Researcher: The binder, an antibody Fv, covers a mostly helical face of a Flavobacteriales lysozyme and an adjoining loop.

The target is: MTISEYGLMFIRKWEGFRAKPYIDSSGMATIGYGFTFYPNGTKVTMQDKPISQREGIRIFKIIVKNYEKAVNKLIKVPISQNQFDALVSLCYNIGVGNFQKSALVSLVNKNPNSPEIANEFQKFVFANGKKLQGLVNRRADEARLYFEKTKKKVPMLIIATLVGLAGYFIYKRNKERRTK

The starting design is: VH: DVQLQESGPSLVKPSQTLSLTCSVTGDSPRIVALSWIRKFPGNRLEYMGYVLLSGSTTYNPSLKSRISITRDTSKNQYYLDLNSVTTEDTATYYCANFLGAYWGQGTLVTVSA VL: DIVLTQSPATLSVTPGNSVSLSCRASQSVSFDLHWYQQKSHESPRLLIKYIKFRESGIPSRFRGRGRGTRFRLSINSVETEDFGMYFCQQDFSNPWTFGGGTKLEIK

In silico complex, binder last:
């Protein structure tokens, strides 16, 4: 699966954009939409030049793919687009290592619709031993996204085809009777 | 699916406390946050505040001295208390989830002597 | 507080024609701009979240666009069920605020 356009915007909302390097809540040099490294693998430093928002979006779309891959690898069951986007957002924020070893991944693989998953999002609210209100808010919004109803693409094409096919057979049978 | 329904008095006297309940039925895990919104005469909408699943609250600063939003998770109920009401608090009151995908039917509360 | 100014206040349209509703923010709300519809005697209904993403069940004739401080809601080929009030809403900064609304009415 790949992250949706909605999921990309969701992550950008919560990461926010910073044109200049800064030290994040965990002590890491950070720029753009939460980048601690660039697409070429080099680490962000406090001496790095500012980036434009357009460049930040370009870098973000590249870097997020690593987190898509991690979620695809670790989640072994079918999940909705909203569930995938929420998991990518969490993985992006807490890192692949913390995501991989989380009880959340185990619960999703057991039952992706388990209501306990909402509580598992709420466990990732600490940075440097401190509970951060910004993380509490983000985890709540990620849980909301995870459980947001996706209008199932019931195969409306398949349903319409079956109904149309049945209607065609009935139409054809009736027409033949009338002409005969 | 999720249903929200407001309940409480339709008439409150000035200086009293307006107390409303939002009851959540159906697929309750989809409600990770609940907001209170009111609509004044003349079609003006105002966000009053919200409470998250964690119990954390955020209030409109214009109401912060008068508002309390609480929850009872065992009953799937959320509560609004607005103290010291005046006729300016006459409105239709709604509860809604965090992003507003689910709304209650709304309840008109009139504040008059 | 971030003020959302909607225009026009009232928009009269013949069904089948297309319309565009404007919402302007007093300062940037980034992507945190949503659109609601409210018909007479009904609760508000979320149409568009985060500028352009239709809520589940919303017809494709509703389209949102914009960024920063300037936003529009388009309704292509207005249907009779579309008449009512339309509100933009921001959740970028507390307090979260609504626009004053645009009334869409039959011409």
């Amino acid at each position: 699966m790949t992250i949706s356009e909605y999921g990309l915007m969701f992550i950008r909302k919560w990461e926010g954009f910073r044109a200049k390097p800064y030290i994040d809540s965990s002590g890491m040099a950070t720029i753009g939409y939460g980048f601690t490294f660039y697409p070429n693998g080099t680490k962000v430093t406090m001496q790095d030049k500012p980036i434009s928002q357009r460049e930040g979006i370009r870098i973000f779309k590249i870097i997020v793919k690593n987190y898509e891959k991690a979620v695809n690898k670790l989640i072994k069951v079918p999940i909705s687009q909203n569930q995938f986007d929420a998991l990518v957002s969490l993985c992006y924020n807490i890192g692949v290592g913390n995501f991989q070893k989380s009880a959340l991944v185990s619960l999703v693989n057991k039952n992706p619709n388990s209501p306990e998953i909402a509580n598992e999002f709420q466990k990732f609210v600490f940075a440097n031993g401190k509970k951060l209100q910004g993380l509490v808010n983000r985890r709540a919004d990620e849980a909301r996204l995870y459980f947001e109803k996706t209008k199932k693409k019931v195969p409306m094409l398949i349903i319409a085809t079956l109904v149309g096919l049945a209607g065609y057979f009935i139409y054809k049978r009736n027409k033949e009777r009338r002409t005969k | 699916d999720v249903q929200l329904q407001e309940s409480g008095p339709s008439l409150v006297k000035p200086s009293q406390t307006l107390s409303l309940t939002c009851s959540v039925t159906g697929d309750s895990p989809r409600i990770v946050a609940l907001s209170w919104i009111r609509k004044f005469p003349g079609n003006r909408l105002e966000y009053m505040g919200y409470v998250l699943l964690s119990g954390s609250t955020t209030y409109n600063p214009s109401l912060k001295s008068r508002i309390s939003i609480t929850r009872d998770t065992s009953k799937n109920q959320y509560y609004l208390d607005l103290n010291s009401v005046t006729t300016e608090d006459t409105a239709t009151y709604y509860c809604a989830n965090f992003l507003g995908a689910y709304w209650g039917q709304g309840t008109l509360v009139t504040v008059s002597a | 507080d971030i003020v959302l100014t909607q225009s026009p206040a009232t928009l009269s349209v013949t069904p089948g024609n297309s319309v565009s509703l404007s919402c302007r923010a007093s300062q940037s709300v980034s992507f945190d701009l949503h659109w609601y519809q409210q018909k007479s005697h009904e609760s508000p209904r979320l149409l568009i979240k985060y500028i352009k993403f239709r809520e589940s069940g919303i017809p494709s004739r509703f389209r949102g666009r914009g960024r920063g401080t300037r936003f529009r809601l388009s309704i292509n080929s207005v249907e009779t069920e579309d008449f009512g009030m339309y509100f933009c809403q921001q959740d970028f900064s507390n307090p979260w605020t609504f626009g004053g609304g645009t009334k869409l009415e039959i011409k």

Modeller: Numbering runs sequentially along each chain. All structures and binding changes here are computed, with no measurement to confirm them.

Researcher: If the light-chain S56Y mutant were built, would it outbind the starting design?

Modeller: Most likely, and by a large predicted margin. Serine in CDR-L2 only grazes target K151, whereas tyrosine lies against K149, T150 and K151, probably because its ring can cover the lysines' hydrocarbon stems. This becomes the running best.

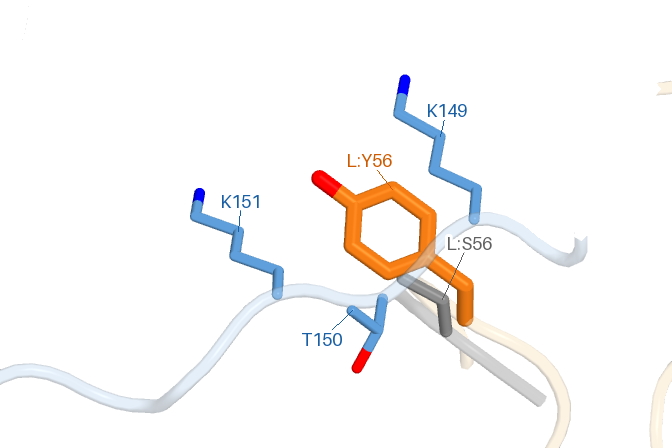
Light-chain S56Y beside target K149, T150 and K151, with the old side chain gray, the new orange and the target blue. Dashes in these pictures mark polar contacts in a single prediction; the text counts only contacts that most of the models share.

Researcher: Is heavy-chain L99I deleterious?

Modeller: No, it is predicted to be neutral. These similarly sized CDR-H3 side chains both rest against target R144. The running best stays.

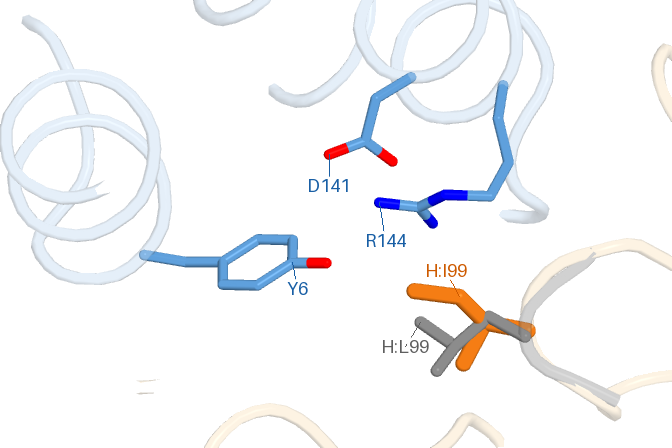
Heavy-chain L99I with target Y6, D141 and R144.

Researcher: Does heavy-chain F98Y with light-chain F92R exceed, match or fall short of the running best?

Modeller: It exceeds it in the prediction, and both mutations carry forward. The CDR-H3 ring keeps touching target D141 and R144, adding a hydroxyl that may suit these charged neighbours. Arginine in CDR-L3 brushes target K13, where phenylalanine had no lasting contact. Neither can be credited alone.

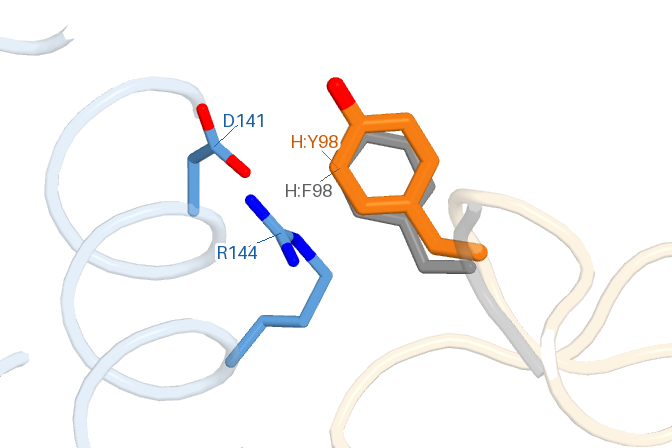
Heavy-chain F98Y with target D141 and R144.

Researcher: What's the binding outcome of light-chain F53Q?

Modeller: A large predicted reduction. Phenylalanine in CDR-L2 covers target E5, Y6 and M9; with glutamine, the complex cannot be placed reliably. A flexible amide is probably a poor substitute on this partly hydrophobic patch.

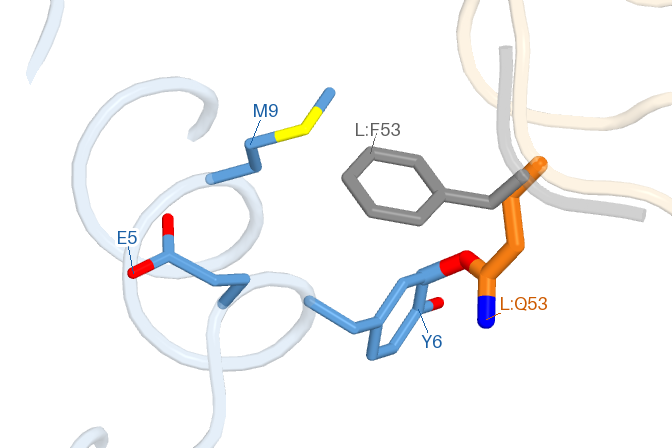
Light-chain F53Q with target E5, Y6 and M9.

Researcher: Does heavy-chain S56P with Y102L strengthen binding?

Modeller: No, predicted binding gets much weaker. Proline removes the CDR-H2 serine's hydrogen bond to target Q133, and leucine loses the CDR-H3 tyrosine's faint contact with target K149. Light-chain K49 also ends up near target R144, a like charge. Any of these could contribute.

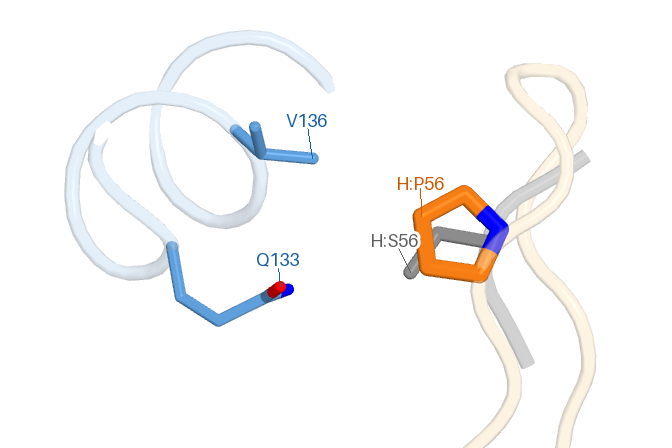
Heavy-chain S56P with target Q133 and V136.

Researcher: True or false: heavy-chain L99I with light-chain Y50F and D91S binds less tightly than the running best.

Modeller: False; it is predicted to bind more tightly, and all three carry forward. In CDR-L2, F50 gives up tyrosine's hydrogen bonds to target D141 and R144 but sits against R144 as well as Y6, M9 and K13. Isoleucine still meets R144, and neither residue at CDR-L3 position 91 holds a target contact. L99I was neutral alone, so the light-chain mutations are the likelier cause.

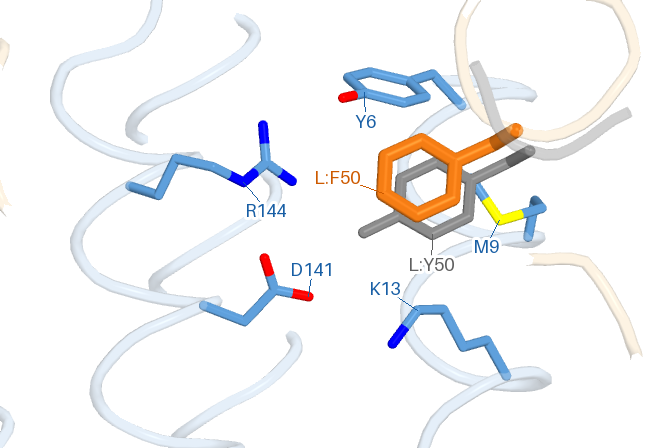
Light-chain Y50F with target Y6, M9, K13, D141 and R144.

Researcher: Would heavy-chain L52I with Y102R beat the running best?

Modeller: Probably not; the prediction falls far short. Isoleucine in CDR-H2 keeps leucine's contact with target A140, but arginine brings positive charge near target K149, possibly repelling it. Heavy-chain R30 loses its K149 contact and its hydrogen bond to the target's F147 backbone, and heavy-chain S56 loses its bond to Q133.

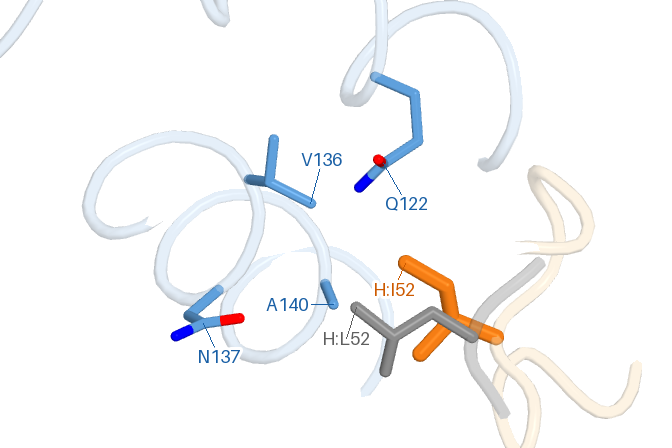
Heavy-chain L52I with target Q122, V136, N137 and A140.

Researcher: Does heavy-chain R30V harm binding?

Modeller: No, it is computed as neutral. Valine in CDR-H1 trades that backbone bond and K149 contact for packing against target P115 and F147, which heavy-chain P29 stops touching. The exchanges seem to cancel, and R30 stays.

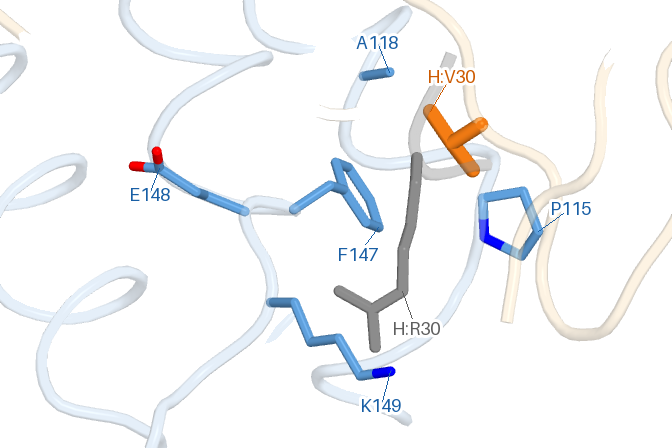
Heavy-chain R30V with target P115, F147 and K149.

Researcher: How does heavy-chain S56M with light-chain F53L and Y56E compare with the running best?

Modeller: It falls far short in the prediction. No dependable binding geometry emerges, so new contacts cannot explain it. The mutations remove the serine bonded to target Q133 and the rings covering target Y6 and the K149 loop.

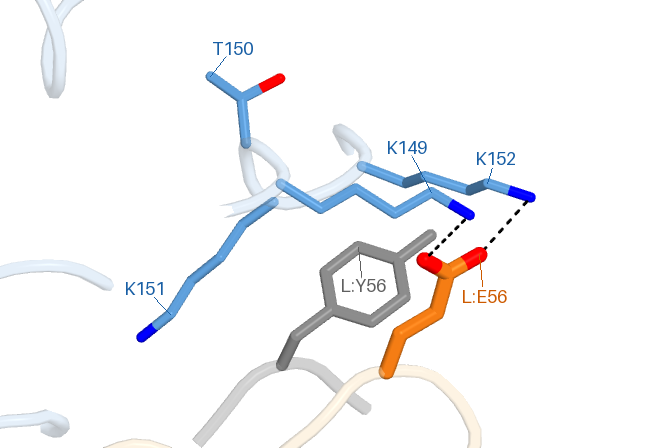
Light-chain Y56E with target K149, T150, K151 and K152.

Researcher: What comes of heavy-chain Y98F and I99Q with light-chain Y56N?

Modeller: A large drop in predicted binding. F98 touches target A140 instead of D141, and both heavy-chain residues still meet R144. Asparagine reaches only K151 of the target loop, plausibly surrendering tyrosine's advantage. The Q133 bond and light-chain F50's contact with R144 also vanish, so the blame may be shared.

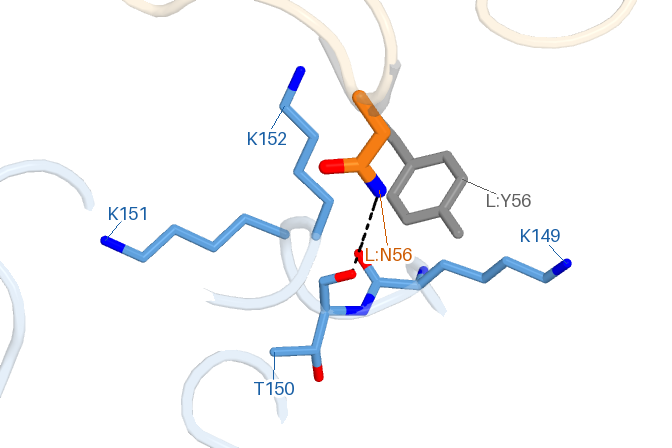
Light-chain Y56N with target K149, T150, K151 and K152.

Researcher: Do heavy-chain L52I and I99F with light-chain F53W strengthen binding?

Modeller: No, predicted binding stays about the same. Tryptophan keeps target Y6 and M9 but not E5, F99 still meets R144, and I52 moves from A140 to Q122. The Q133 bond and light-chain D32's packing against K13 go, so these contacts seem dispensable in this combination. The running best stays.

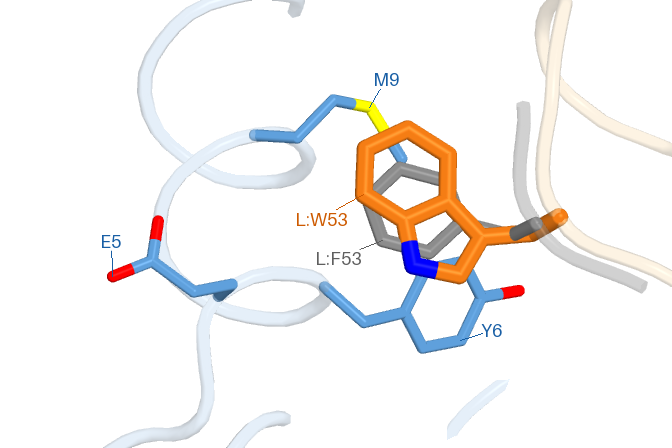
Light-chain F53W with target E5, Y6 and M9.

Researcher: True or false: heavy-chain L52V and Y98Q with light-chain F53V bind less tightly than the running best.

Modeller: True, as modelled. V52 shifts from target A140 to Q122, Q98 leaves D141 and R144 and merely skims A140, and V53 keeps only Y6. Heavy-chain S56 bonds to target K131 instead of Q133, while heavy-chain Y50 and T58 bond to N137 and Q133. These hydrogen bonds apparently cannot offset the lost packing.

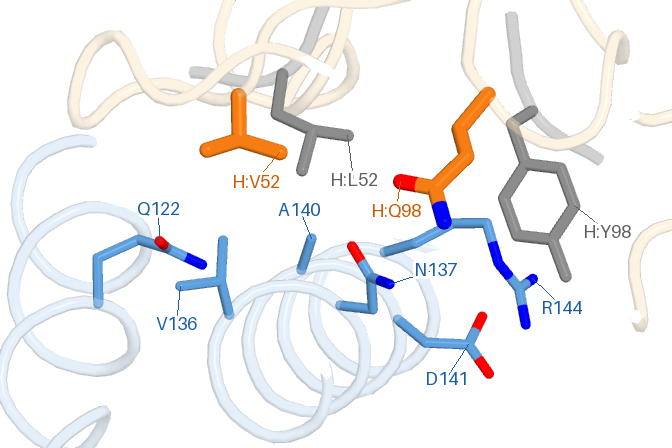
Heavy-chain L52V and Y98Q with target Q122, A140, D141 and R144.

Researcher: Would light-chain F50D outbind the running best?

Modeller: Probably not; it is predicted to fall short. Aspartate still touches target Y6 and M9, gaining a hydrogen bond to Y6 and a salt bridge to K13, but loses R144. Light-chain F31 and D32 stop packing against target R12 and K13, respectively. The ring's broad coverage seems worth more than the charge pair.

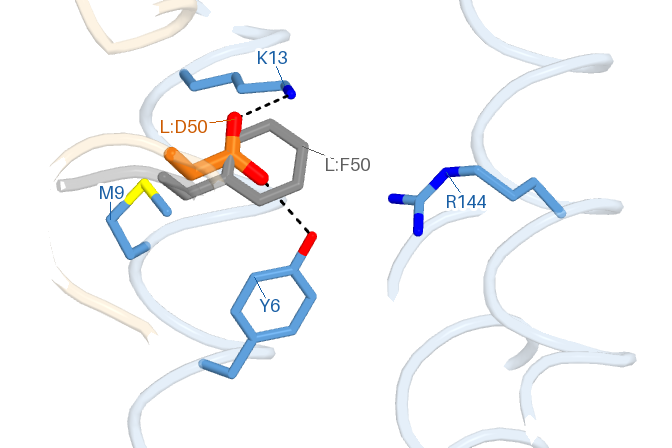
Light-chain F50D with target Y6, M9, K13 and R144.

Researcher: Is heavy-chain Y98R with light-chain D32Y deleterious?

Modeller: Yes, severely in the prediction, and the complex has no trustworthy arrangement. Arginine replaces a ring beside the positive target R144, while tyrosine removes CDR-L1's salt bridge to target K13. Either could be responsible.

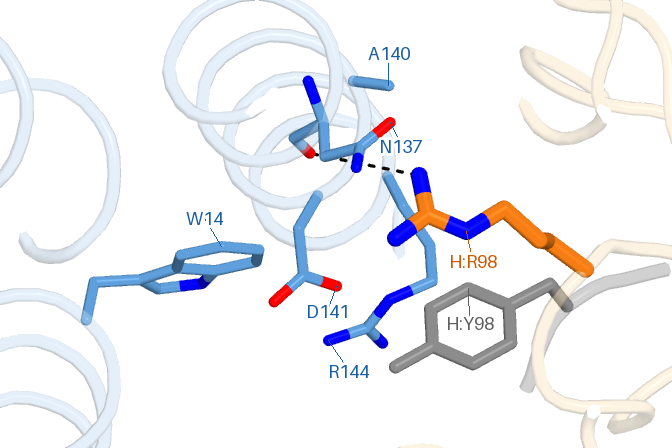
Heavy-chain Y98R with target N137, A140, D141 and R144.

Researcher: Does heavy-chain S54L with light-chain F53Y and R92L retain, exceed or fall short of the running best's binding?

Modeller: It is expected to fall short. L54 in CDR-H2 lies against target N119 and Q122, where serine grazed Q122 and V136. Y53 loses target E5, L92 no longer brushes K13, and the Q133 bond goes. The E5 and Q133 contacts were also lost in the tryptophan mutant without harm, so the contacts leave the cause unclear.

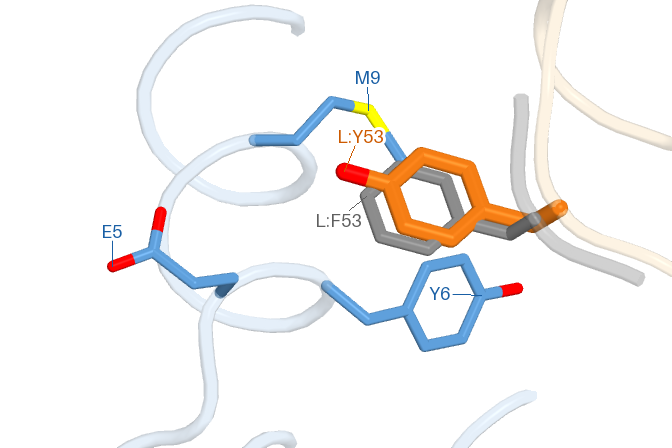
Light-chain F53Y with target E5, Y6 and M9.

Researcher: What's the outcome of light-chain F53R?

Modeller: A large predicted reduction. Arginine keeps target Y6 but abandons E5 and M9, forming a hydrogen bond to N82 and a salt bridge to E148. Light-chain K49 leaves Y6 and nears the like-charged R144, while heavy-chain Y98 loses R144 and light-chain F31 loses R12. Polar gains apparently cannot replace the ring.

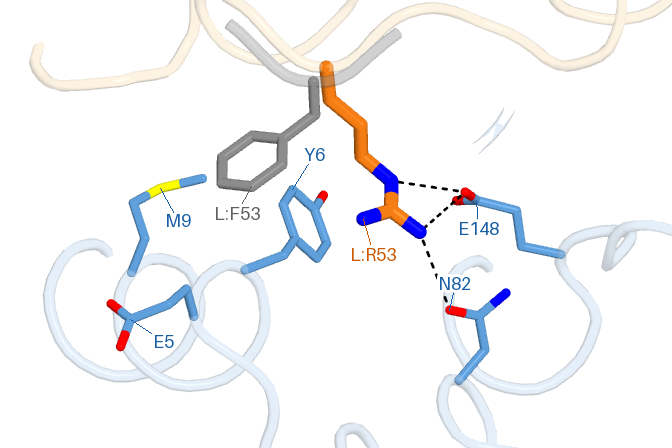
Light-chain F53R with target E5, Y6, M9, N82 and E148.

Researcher: Which design is best overall?

Modeller: The one with heavy-chain F98Y and L99I and light-chain Y50F, S56Y, D91S and F92R, predicted to bind far better than the start.

Its sequence is: VH: DVQLQESGPSLVKPSQTLSLTCSVTGDSPRIVALSWIRKFPGNRLEYMGYVLLSGSTTYNPSLKSRISITRDTSKNQYYLDLNSVTTEDTATYYCANYIGAYWGQGTLVTVSA VL: DIVLTQSPATLSVTPGNSVSLSCRASQSVSFDLHWYQQKSHESPRLLIKFIKFREYGIPSRFRGRGRGTRFRLSINSVETEDFGMYFCQQSRSNPWTFGGGTKLEIK

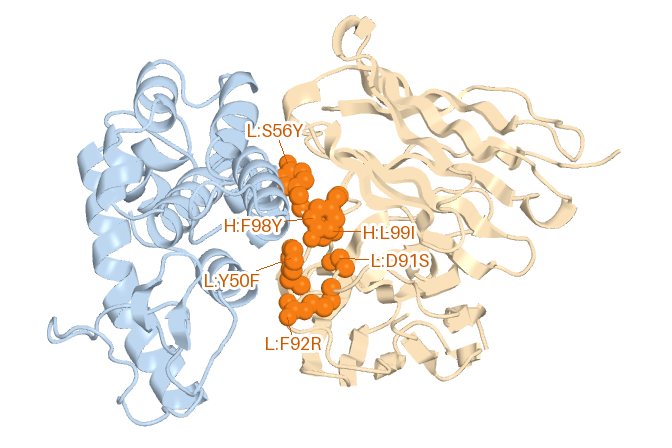
The final complex, with the target pale blue, the binder pale orange and the changed side chains as orange spheres.

Researcher: What does this target want from a binder?

Modeller: The predictions favor aromatic coverage, especially from CDR-L2. Light-chain Y56 along target K149 to K151 gives the clearest single gain. Target Y6 and M9 suit phenylalanine at light-chain 50 and 53, with tryptophan at 53 tolerated in one combination. Target R144 suits an aromatic at heavy-chain 98 and a hydrophobic side chain at 99.

With less certainty, since their mutations come in groups, the predictions favor keeping light-chain D32 opposite target K13 and heavy-chain S56 near Q133, and avoiding positive charge at heavy-chain 98 and 102. Above all, they disfavor replacing the interface rings with polar or charged side chains, even when new hydrogen bonds or salt bridges form.